# Editing a nanobody against an alginate lyase domain

The nanobody covers a largely helical surface of an alginate lyase domain-containing protein from Pararhizobium antarcticum, where nonpolar side chains lie among acidic and basic ones. All structures and binding changes come from a computational model that assesses predicted interfaces, and none is measured.

Target sequence: MIAETATVIADLGSDPLVARDDRADIIAWLTEIGSDTIIYFETSAGPKTRRNNHRFWAGLALAQIGRFTNNDGFVDWAEETYNLGVCQIDENGMLPLELDRGGYARNYHVYALRPLLATQHVLEGLGRHPETHCPGAIDRLRTTTTMAIADDGFFERLTGLRQVALPDENTYVSALRLNRLFVF

Starting nanobody, numbered sequentially: DVQLVESGGGLVQPGGSLRLSCAYSGSVSSIARLDWYRQAPGKERELVAGIMLDGTNYADSTNYADSVKGRFTISRDSAKNTVYLQMNSLKPEDTAVYYCNAFVLRGLQPYDYWGQGTQVTVSS

This is the structural model for those sequences.
């Protein structure tokens, strides 16, 4: 996943053992990835991919790349992506495009929440205030998703479909190594 | 508070068709899902077909029990606050009382509202 790769590279950029020439090459490579990612989502991605969890993970990647490379354009795109995602959260704290995933609706709500929270954290650390367009929405998604993790039947009743099991807590925590860099 | 009234049940020969209607009213904007259930004598109530109401511009999502897939179609007319169950190629084992259900969310609290039911009898 590009967001996971960007997180690892941001950690490397903080390592005092990284040589200055390697840092310049890393910056150039990340800038190319960031630019190509934006181009893909703005020109080639399908209508759902441009607005669902795929976009949210790209937004997190751009927030981290923009932070590492000191690129305000990338950070601006990440903030735009955050607001695009957050403003889709309905009054019940759900994402309609993730509900459309049927038996994976619960999994994809968890999967979509993670990059939005992480992006918010990165943006706040950069002095941004990303939630001004749809206040309270991210809290609604967090509340609903947390309830759905605790209640196995919630998304089953809502979608009419048995939900694919969530990974166990230890696997889930390991997959969330982003939490070490982003609190939620 | 959601009110549900079913209609359209009756007696029909095997291979025949019926269309059930369920008019829903009250706190309509809180409805997250509309379902048709059925209960045959001596059996548990079972889900037949359902439609999840997406509160955005996206199309409603439908699902069906395996036993009715390809024969039954659920649809909704939002202007009339009515959900339909078109039942084709009816079989004696489809004989049951058919119930309309509304699954309502208020915050994270779920509520179920049920109609009174309509009898469908498939017999020679």
């Amino acid at each position: 996943m590009i967001a996971e790769t960007a997180t690892v590279i941001a950690d490397l950029g903080s390592d005092p053992l990284v040589a200055r020439d390697d840092r310049a090459d890393i910056i150039a490579w990340l800038t190319e990835i960031g630019s190509d990612t934006i181009i893909y989502f703005e020109t080639s991605a399908g209508p759902k991919t441009r607005r669902n969890n795929h976009r949210f993970w790209a937004g997190l990647a751009l927030a981290q790349i923009g932070r590492f490379t000191n690129n305000d354009g990338f950070v601006d795109w990440a903030e735009e992506t955050y607001n695009l995602g957050v403003c889709q959260i309905d009054e019940n704290g759900m994402l309609p495009l993730e509900l459309d995933r049927g038996g994976y609706a619960r999994n994809y709500h968890v999967y979509a929440l993670r990059p939005l929270l992480a992006t918010q954290h990165v943006l706040e650390g950069l002095g941004r205030h990303p939630e001004t367009h749809c206040p309270g929405a991210i809290d609604r998604l967090r509340t609903t998703t947390t309830m759905a993790i605790a209640d196995d039947g919630f998304f089953e009743r809502l979608t009419g479909l048995r939900q694919v099991a969530l990974p166990d807590e230890n696997t889930y925590v390991s997959a969330l190594r982003l939490n070490r860099l982003f609190v939620f | 508070d959601v009110q549900l009234v079913e209609s359209g049940g009756g007696l029909v020969q095997p291979g025949g068709s019926l269309r059930l209607s369920c008019a829903y009213s009250g706190s309509v904007s809180s409805i997250a899902r509309l379902d048709w259930y059925r209960q045959a004598p001596g059996k548990e109530r079972e889900l037949v077909a359902g439609i999840m109401l997406d509160g955005t511009n996206y199309a409603d999502s439908t699902n069906y029990a395996d036993s009715v897939k390809g024969r039954f179609t659920i649809s909704r007319d939002s202007a009339k606050n009515t959900v339909y169950l078109q039942m084709n190629s009816l079989k004696p084992e489809d004989t049951a009382v058919y119930y309309c259900n509304a699954f309502v969310l208020r915050g994270l609290q779920p509520y179920d509202y049920w109609g009174q039911g309509t009898q469908v009898t498939v017999s020679s």

Each candidate is compared with the parent sequence, the best design up to that point.

## Leucine in place of Asp35

What leucine in place of the binder's Asp35 does is sharply reduce predicted binding. This CDR1 aspartate forms a salt bridge with the target's Arg157, which leucine cannot do. The candidate has no reliable pose, so the lost charge pairing is only a likely explanation.

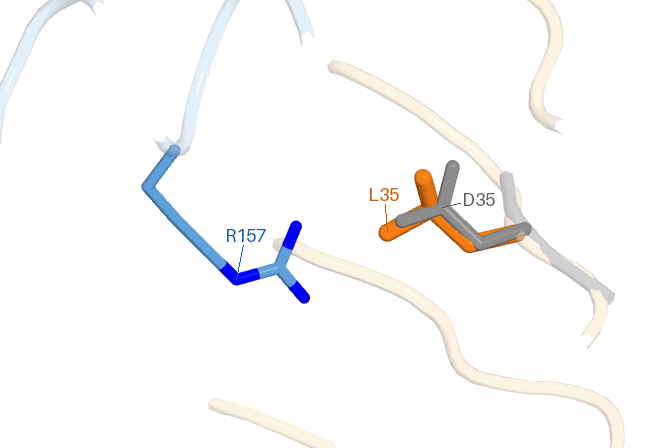
Leucine in place of Asp35 (old side chain gray, new orange), overlaid on the parent's pose by the target's Arg157 (blue). Throughout, dashed lines are the polar contacts of just the one model drawn; a bond that most other predictions lack is treated as absent in the text.

## Tyrosine in place of Phe103

Tyrosine in place of Phe103, in the binder's CDR3, weakens predicted binding. Phenylalanine rests against the target's Arg157 and Leu158. The added hydroxyl may be hard to accommodate there, although the candidate's placement is too uncertain to tell.

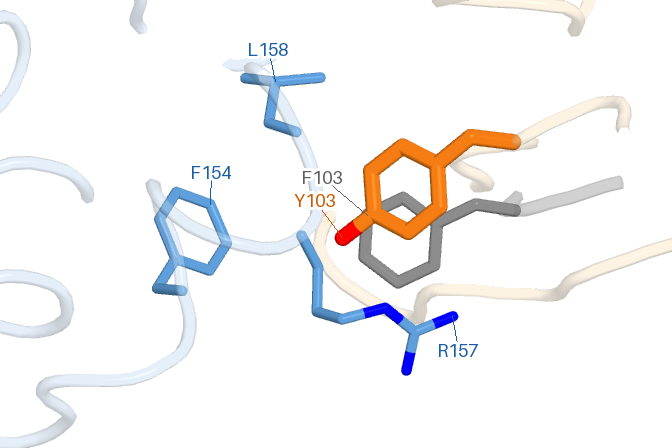
Tyrosine in place of Phe103, with target residues Phe154, Arg157 and Leu158.

## Glutamine in place of Phe103

Glutamine in place of the same phenylalanine greatly weakens computed binding, and no dependable pose emerges. Tyrosine keeps the ring and costs less, which suggests that the target's Arg157 and Leu158 favor a broad nonpolar face over a flexible amide.

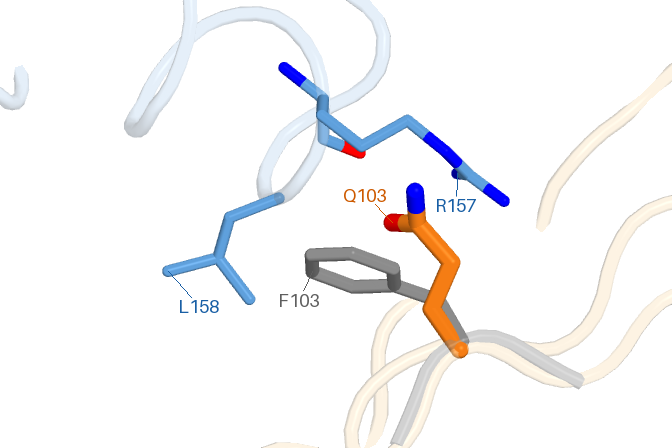
Glutamine in place of Phe103, overlaid on the parent's pose by target residues Arg157 and Leu158.

## Phenylalanine in place of Thr56

With phenylalanine in place of the binder's Thr56, the target is expected to be bound less well than by the parent sequence. This CDR2 threonine lies against the target's Pro96. A ring may be too bulky here, but the model cannot place the candidate with confidence.

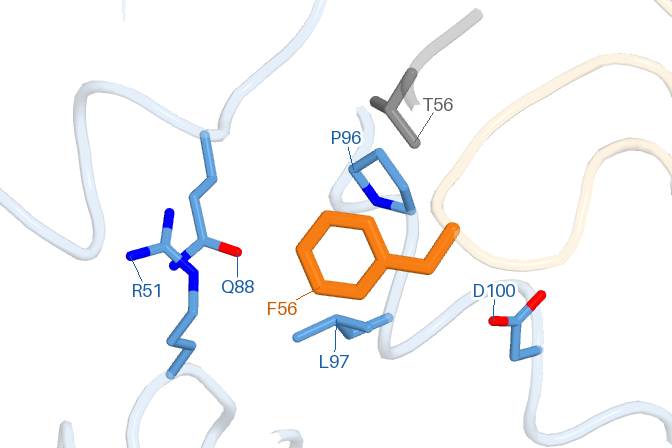
Phenylalanine in place of Thr56, overlaid on the parent's pose near target residues Pro96, Leu97 and Asp100.

## Tryptophan in place of Ala32

The candidate with tryptophan in place of CDR1's Ala32 probably binds about equally well, by prediction. Alanine only grazes the target's Leu158, whereas tryptophan covers Met94, Leu99 and Leu158 and hydrogen bonds to the Leu158 backbone.

Meanwhile, the binder's Arg33 leaves the like-charged target Arg157, Asp35 loses its salt bridge, and Met52 parts from the target's Leu99. Gains and losses appear to cancel, and alanine stays.

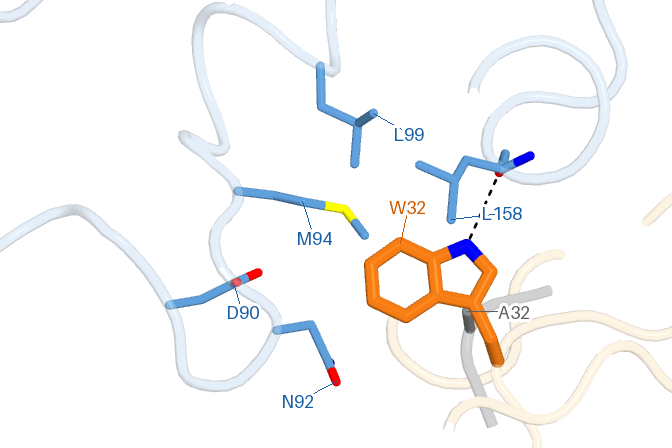
Tryptophan in place of Ala32, with target residues including Met94, Leu99 and Leu158.

## Lysine in place of Gln109

What lysine in place of the binder's Gln109 does is leave predicted binding about as it was. Neither side chain at this CDR3 position keeps contact with the target, so the new charge has no evident partner. The edit is not kept.

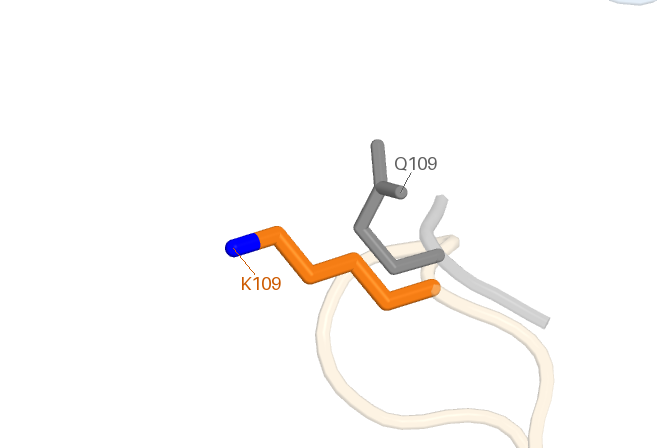
Lysine in place of Gln109, with no target residue close enough to draw.

## Ser35, Phe58 and Leu112

Serine in place of Asp35, phenylalanine in place of Tyr58 and leucine in place of Asp112, all in the binder, greatly weaken predicted binding. In the parent sequence, both aspartates pair with the target's Arg157, while Tyr58 in CDR2 meets the target's Leu97. Stripping the arginine of its acidic partners is a plausible cause, but the pose is unresolved and the edits cannot be separated.

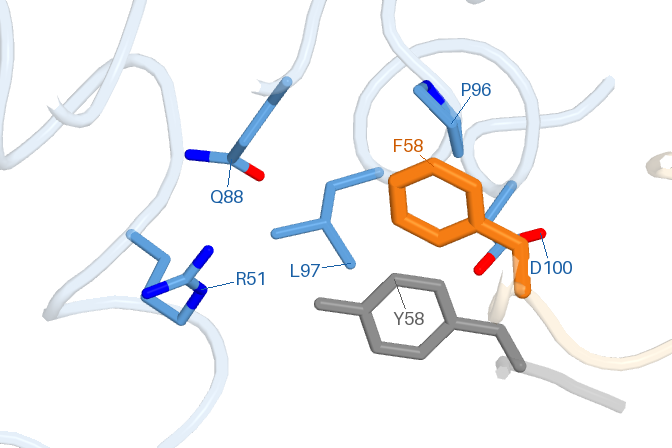
Phenylalanine in place of Tyr58, overlaid on the parent's pose near target residues Gln88, Pro96 and Leu97.

## Val107, Asp108 and Asn112

Valine in place of Gly107, aspartate in place of Leu108 and asparagine in place of Asp112 together lower computed binding steeply. In the parent's CDR3, Gly107 skims the target's Asn92, Leu108 sits against Thr144, Met147 and Phe154, and Asp112 pairs with Arg157. Bringing charge to a mostly nonpolar patch and neutralizing a salt bridge could both hurt, though no trustworthy pose is available to check.

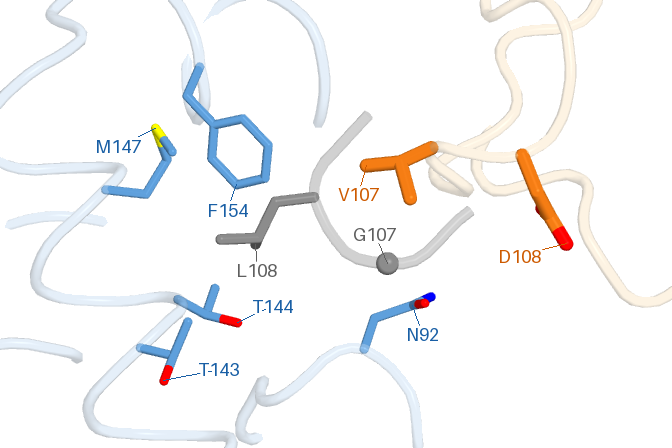
Valine in place of Gly107 and aspartate in place of Leu108, overlaid on the parent's pose near target residues Asn92, Thr144, Met147 and Phe154.

## Leucine in place of Asp54

With leucine in place of the binder's Asp54, the target is predicted to be bound far better than by the parent sequence. This CDR2 aspartate sits near the target's Asp100, like charge against like. Leucine instead settles against the target's Leu99 and Leu158.

The binder's Thr56 now hydrogen bonds to the target's Asp100 and reaches Leu97, which the binder's Tyr58 releases. Relieved repulsion and added nonpolar contact probably both contribute. This candidate becomes the parent sequence.

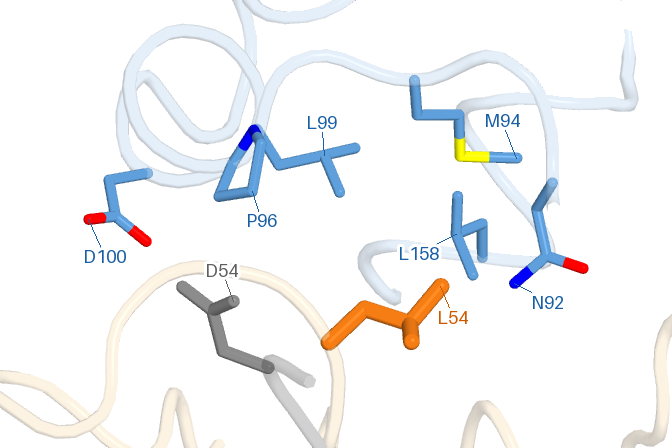
Leucine in place of Asp54, with target residues including Leu99, Asp100 and Leu158.

## Tyr55, Phe108 and Gly112

The candidate with tyrosine in place of Gly55, phenylalanine in place of Leu108 and glycine in place of Asp112 is predicted to bind far worse. The pose shifts. Where glycine hardly meets the target, Tyr55 hydrogen bonds to its Asp90 and Asn92 and lies against Met94 and Leu99.

However, Phe108 gives up leucine's hold on the target's Thr144 and Met147, the salt bridge from position 112 disappears, and the binder's Met52 and Leu54 leave Leu99. The new contacts apparently cannot compensate.

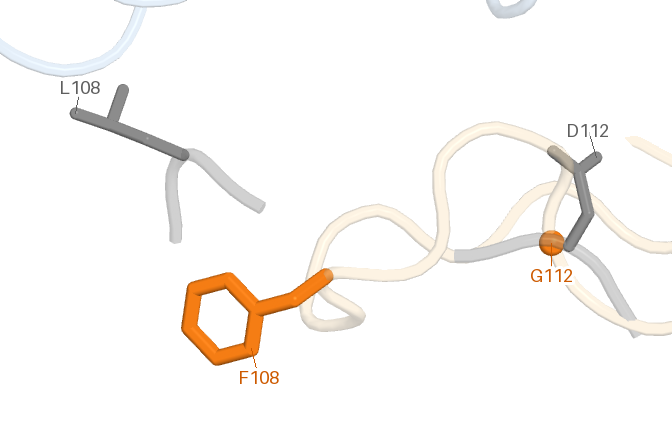
Phenylalanine in place of Leu108 and glycine in place of Asp112, with the old binder overlaid on the new pose and no target residue close enough to draw.

## Glycine in place of Pro110

What glycine in place of CDR3's Pro110 does is leave computed binding essentially unchanged. Neither residue stays in touch with the target. The target's Leu158 trades the binder's Leu54 for Leu105, seemingly an even exchange, and the parent sequence stands.

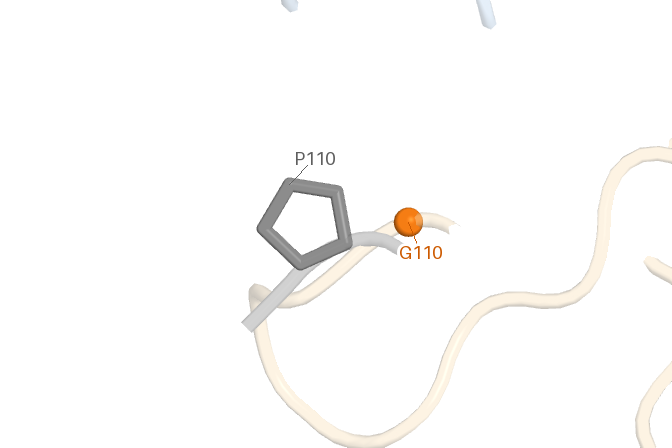
Glycine in place of Pro110, with no target residue close enough to draw.

## Lys56, Asp101 and Asn103

Lysine in place of Thr56, aspartate in place of Asn101 and asparagine in place of Phe103, all binder edits, markedly weaken predicted binding and leave the pose uncertain. In the parent sequence, Thr56 contacts the target's Pro96, Leu97 and Asp100, while Asn101 in CDR3 hydrogen bonds to Arg157. Losing the Phe103 ring echoes the glutamine result, but either other edit may share responsibility.

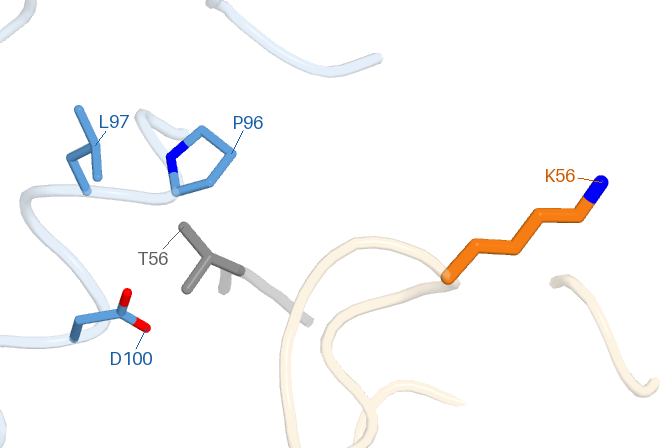
Lysine in place of Thr56, overlaid on the parent's pose by target residues Pro96, Leu97 and Asp100.

## Asn53, Asn107 and Gly110

Asparagine in place of Leu53, asparagine in place of Gly107 and glycine in place of Pro110 together improve predicted binding. None of these binder positions holds a lasting target contact before or after, so the effect is presumably indirect.

In CDR2, Tyr58 gains a hydrogen bond to the target's Gln88 and contact with Pro96, Leu54 exchanges Leu158 for Asp100, and Thr56 withdraws from Pro96 and Leu97. Gly110 alone was neutral, and neither asparagine is tested separately. All three edits enter the parent sequence.

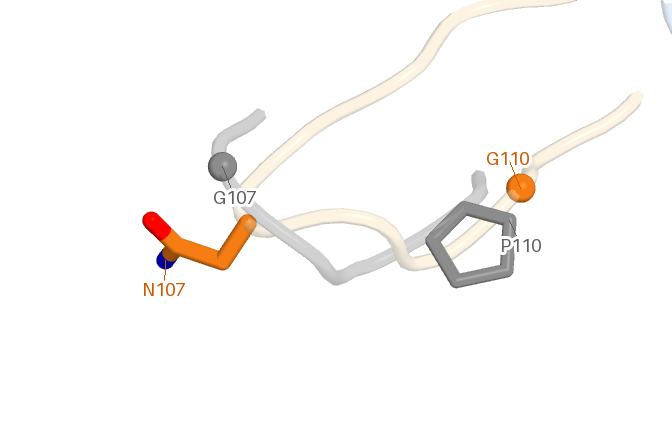
Asparagine in place of Gly107 and glycine in place of Pro110, with no target residue close enough to draw.

## Arginine in place of Gly55

With arginine in place of the binder's Gly55, the target is expected to be bound worse than by the parent sequence. Glycine makes no persistent contact, and arginine merely brushes the target's Glu91. These contacts do not explain the loss, though CDR2 may need glycine's backbone freedom.

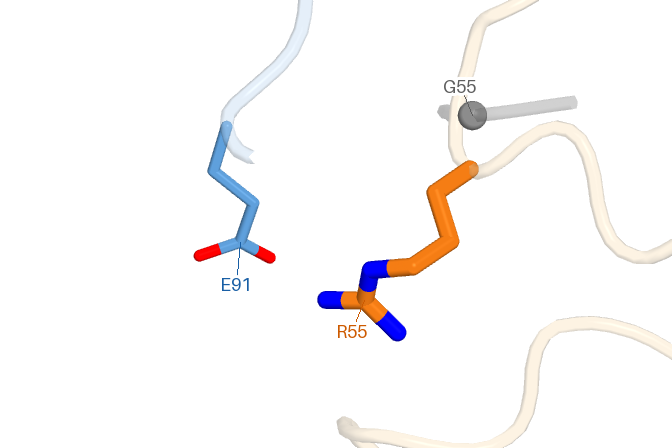
Arginine in place of Gly55, with the target's Glu91.

## Leu58, Ile103 and Tyr108

The candidate with leucine in place of Tyr58, isoleucine in place of Phe103 and tyrosine in place of Leu108 binds far worse, according to the model. Leu58 keeps the target's Pro96 and Leu97 but cannot hydrogen bond to Gln88. Ile103 retains Arg157 but loses Leu158, and Tyr108 keeps Met147 while swapping Thr144 for Thr143.

The binder's Asp35 also loses its salt bridge, and Met52 leaves the target's Leu158. Shape seems to matter as well as nonpolar character, although no single edit can be blamed.

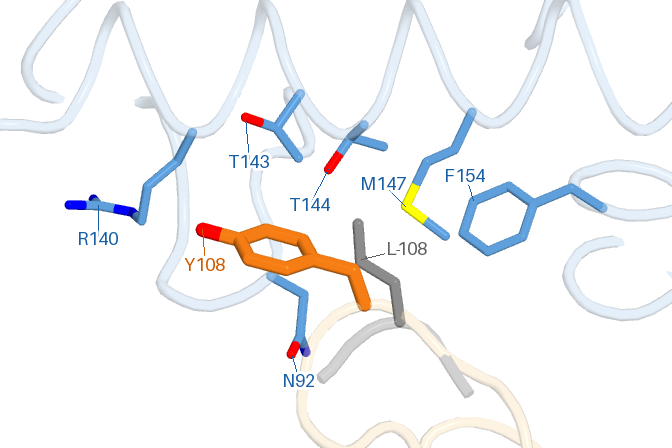
Tyrosine in place of Leu108, with target residues including Thr143, Thr144 and Met147.

## Glu54, Trp58 and Val105

What glutamate in place of Leu54, tryptophan in place of Tyr58 and valine in place of Leu105 do is cut predicted binding heavily. Glutamate would restore negative charge near the target's Asp100, and tryptophan lacks the hydroxyl available to Gln88. Valine is shorter than the CDR3 leucine that spans the target's Asn92, Phe154 and Leu158. Without a credible pose, each remains only a possible cause.

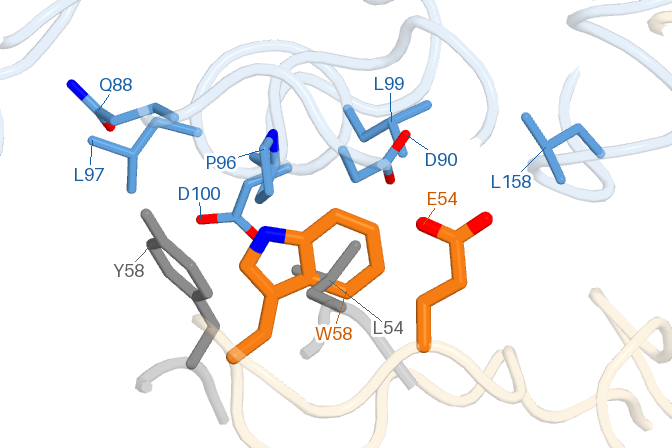
Glutamate in place of Leu54 and tryptophan in place of Tyr58, overlaid on the parent's pose near target residues Gln88, Leu99 and Asp100.

## The resulting design

The best design carries Asn53, Leu54, Asn107 and Gly110. It has a confidently modelled interface and is predicted to bind far better than the starting nanobody.

Final sequence: DVQLVESGGGLVQPGGSLRLSCAYSGSVSSIARLDWYRQAPGKERELVAGIMNLGTNYADSTNYADSVKGRFTISRDSAKNTVYLQMNSLKPEDTAVYYCNAFVLRNLQGYDYWGQGTQVTVSS

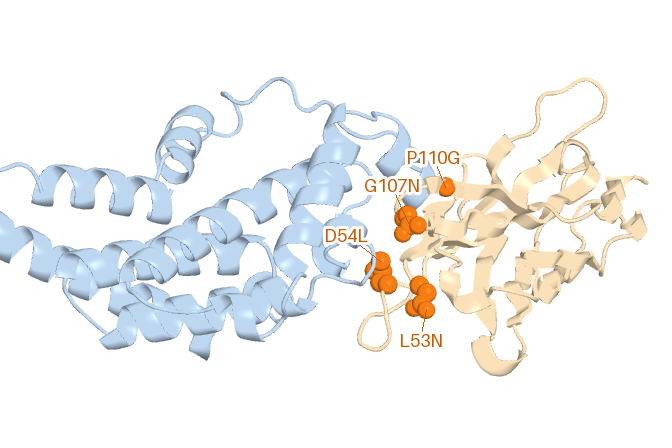
The final complex, with the target pale blue, the binder pale orange and the changed side chains as orange spheres.

## What the target asks of a binder

The predictions favor surrounding the target's Arg157 with the binder's acidic Asp35 and Asp112, polar Asn101 and aromatic Phe103. Single edits support aspartate at 35 and phenylalanine at 103, whereas Asn101 and Asp112 change only alongside other residues.

Near the target's Leu99 and Asp100, they favor a nonpolar leucine at binder position 54, alongside Met52. The binder's Tyr58 suits the target's Gln88, Pro96 and Leu97, while its Leu105 and Leu108 cover the patch around the target's Met147 and Phe154. Evidence for those three binder residues also comes from combined edits.

The predictions argue against an acid at binder position 54, a polar group at 103, bulk at 55 or 56, and removal of the acids facing the target's Arg157. They also give little reward for new contacts that displace existing ones.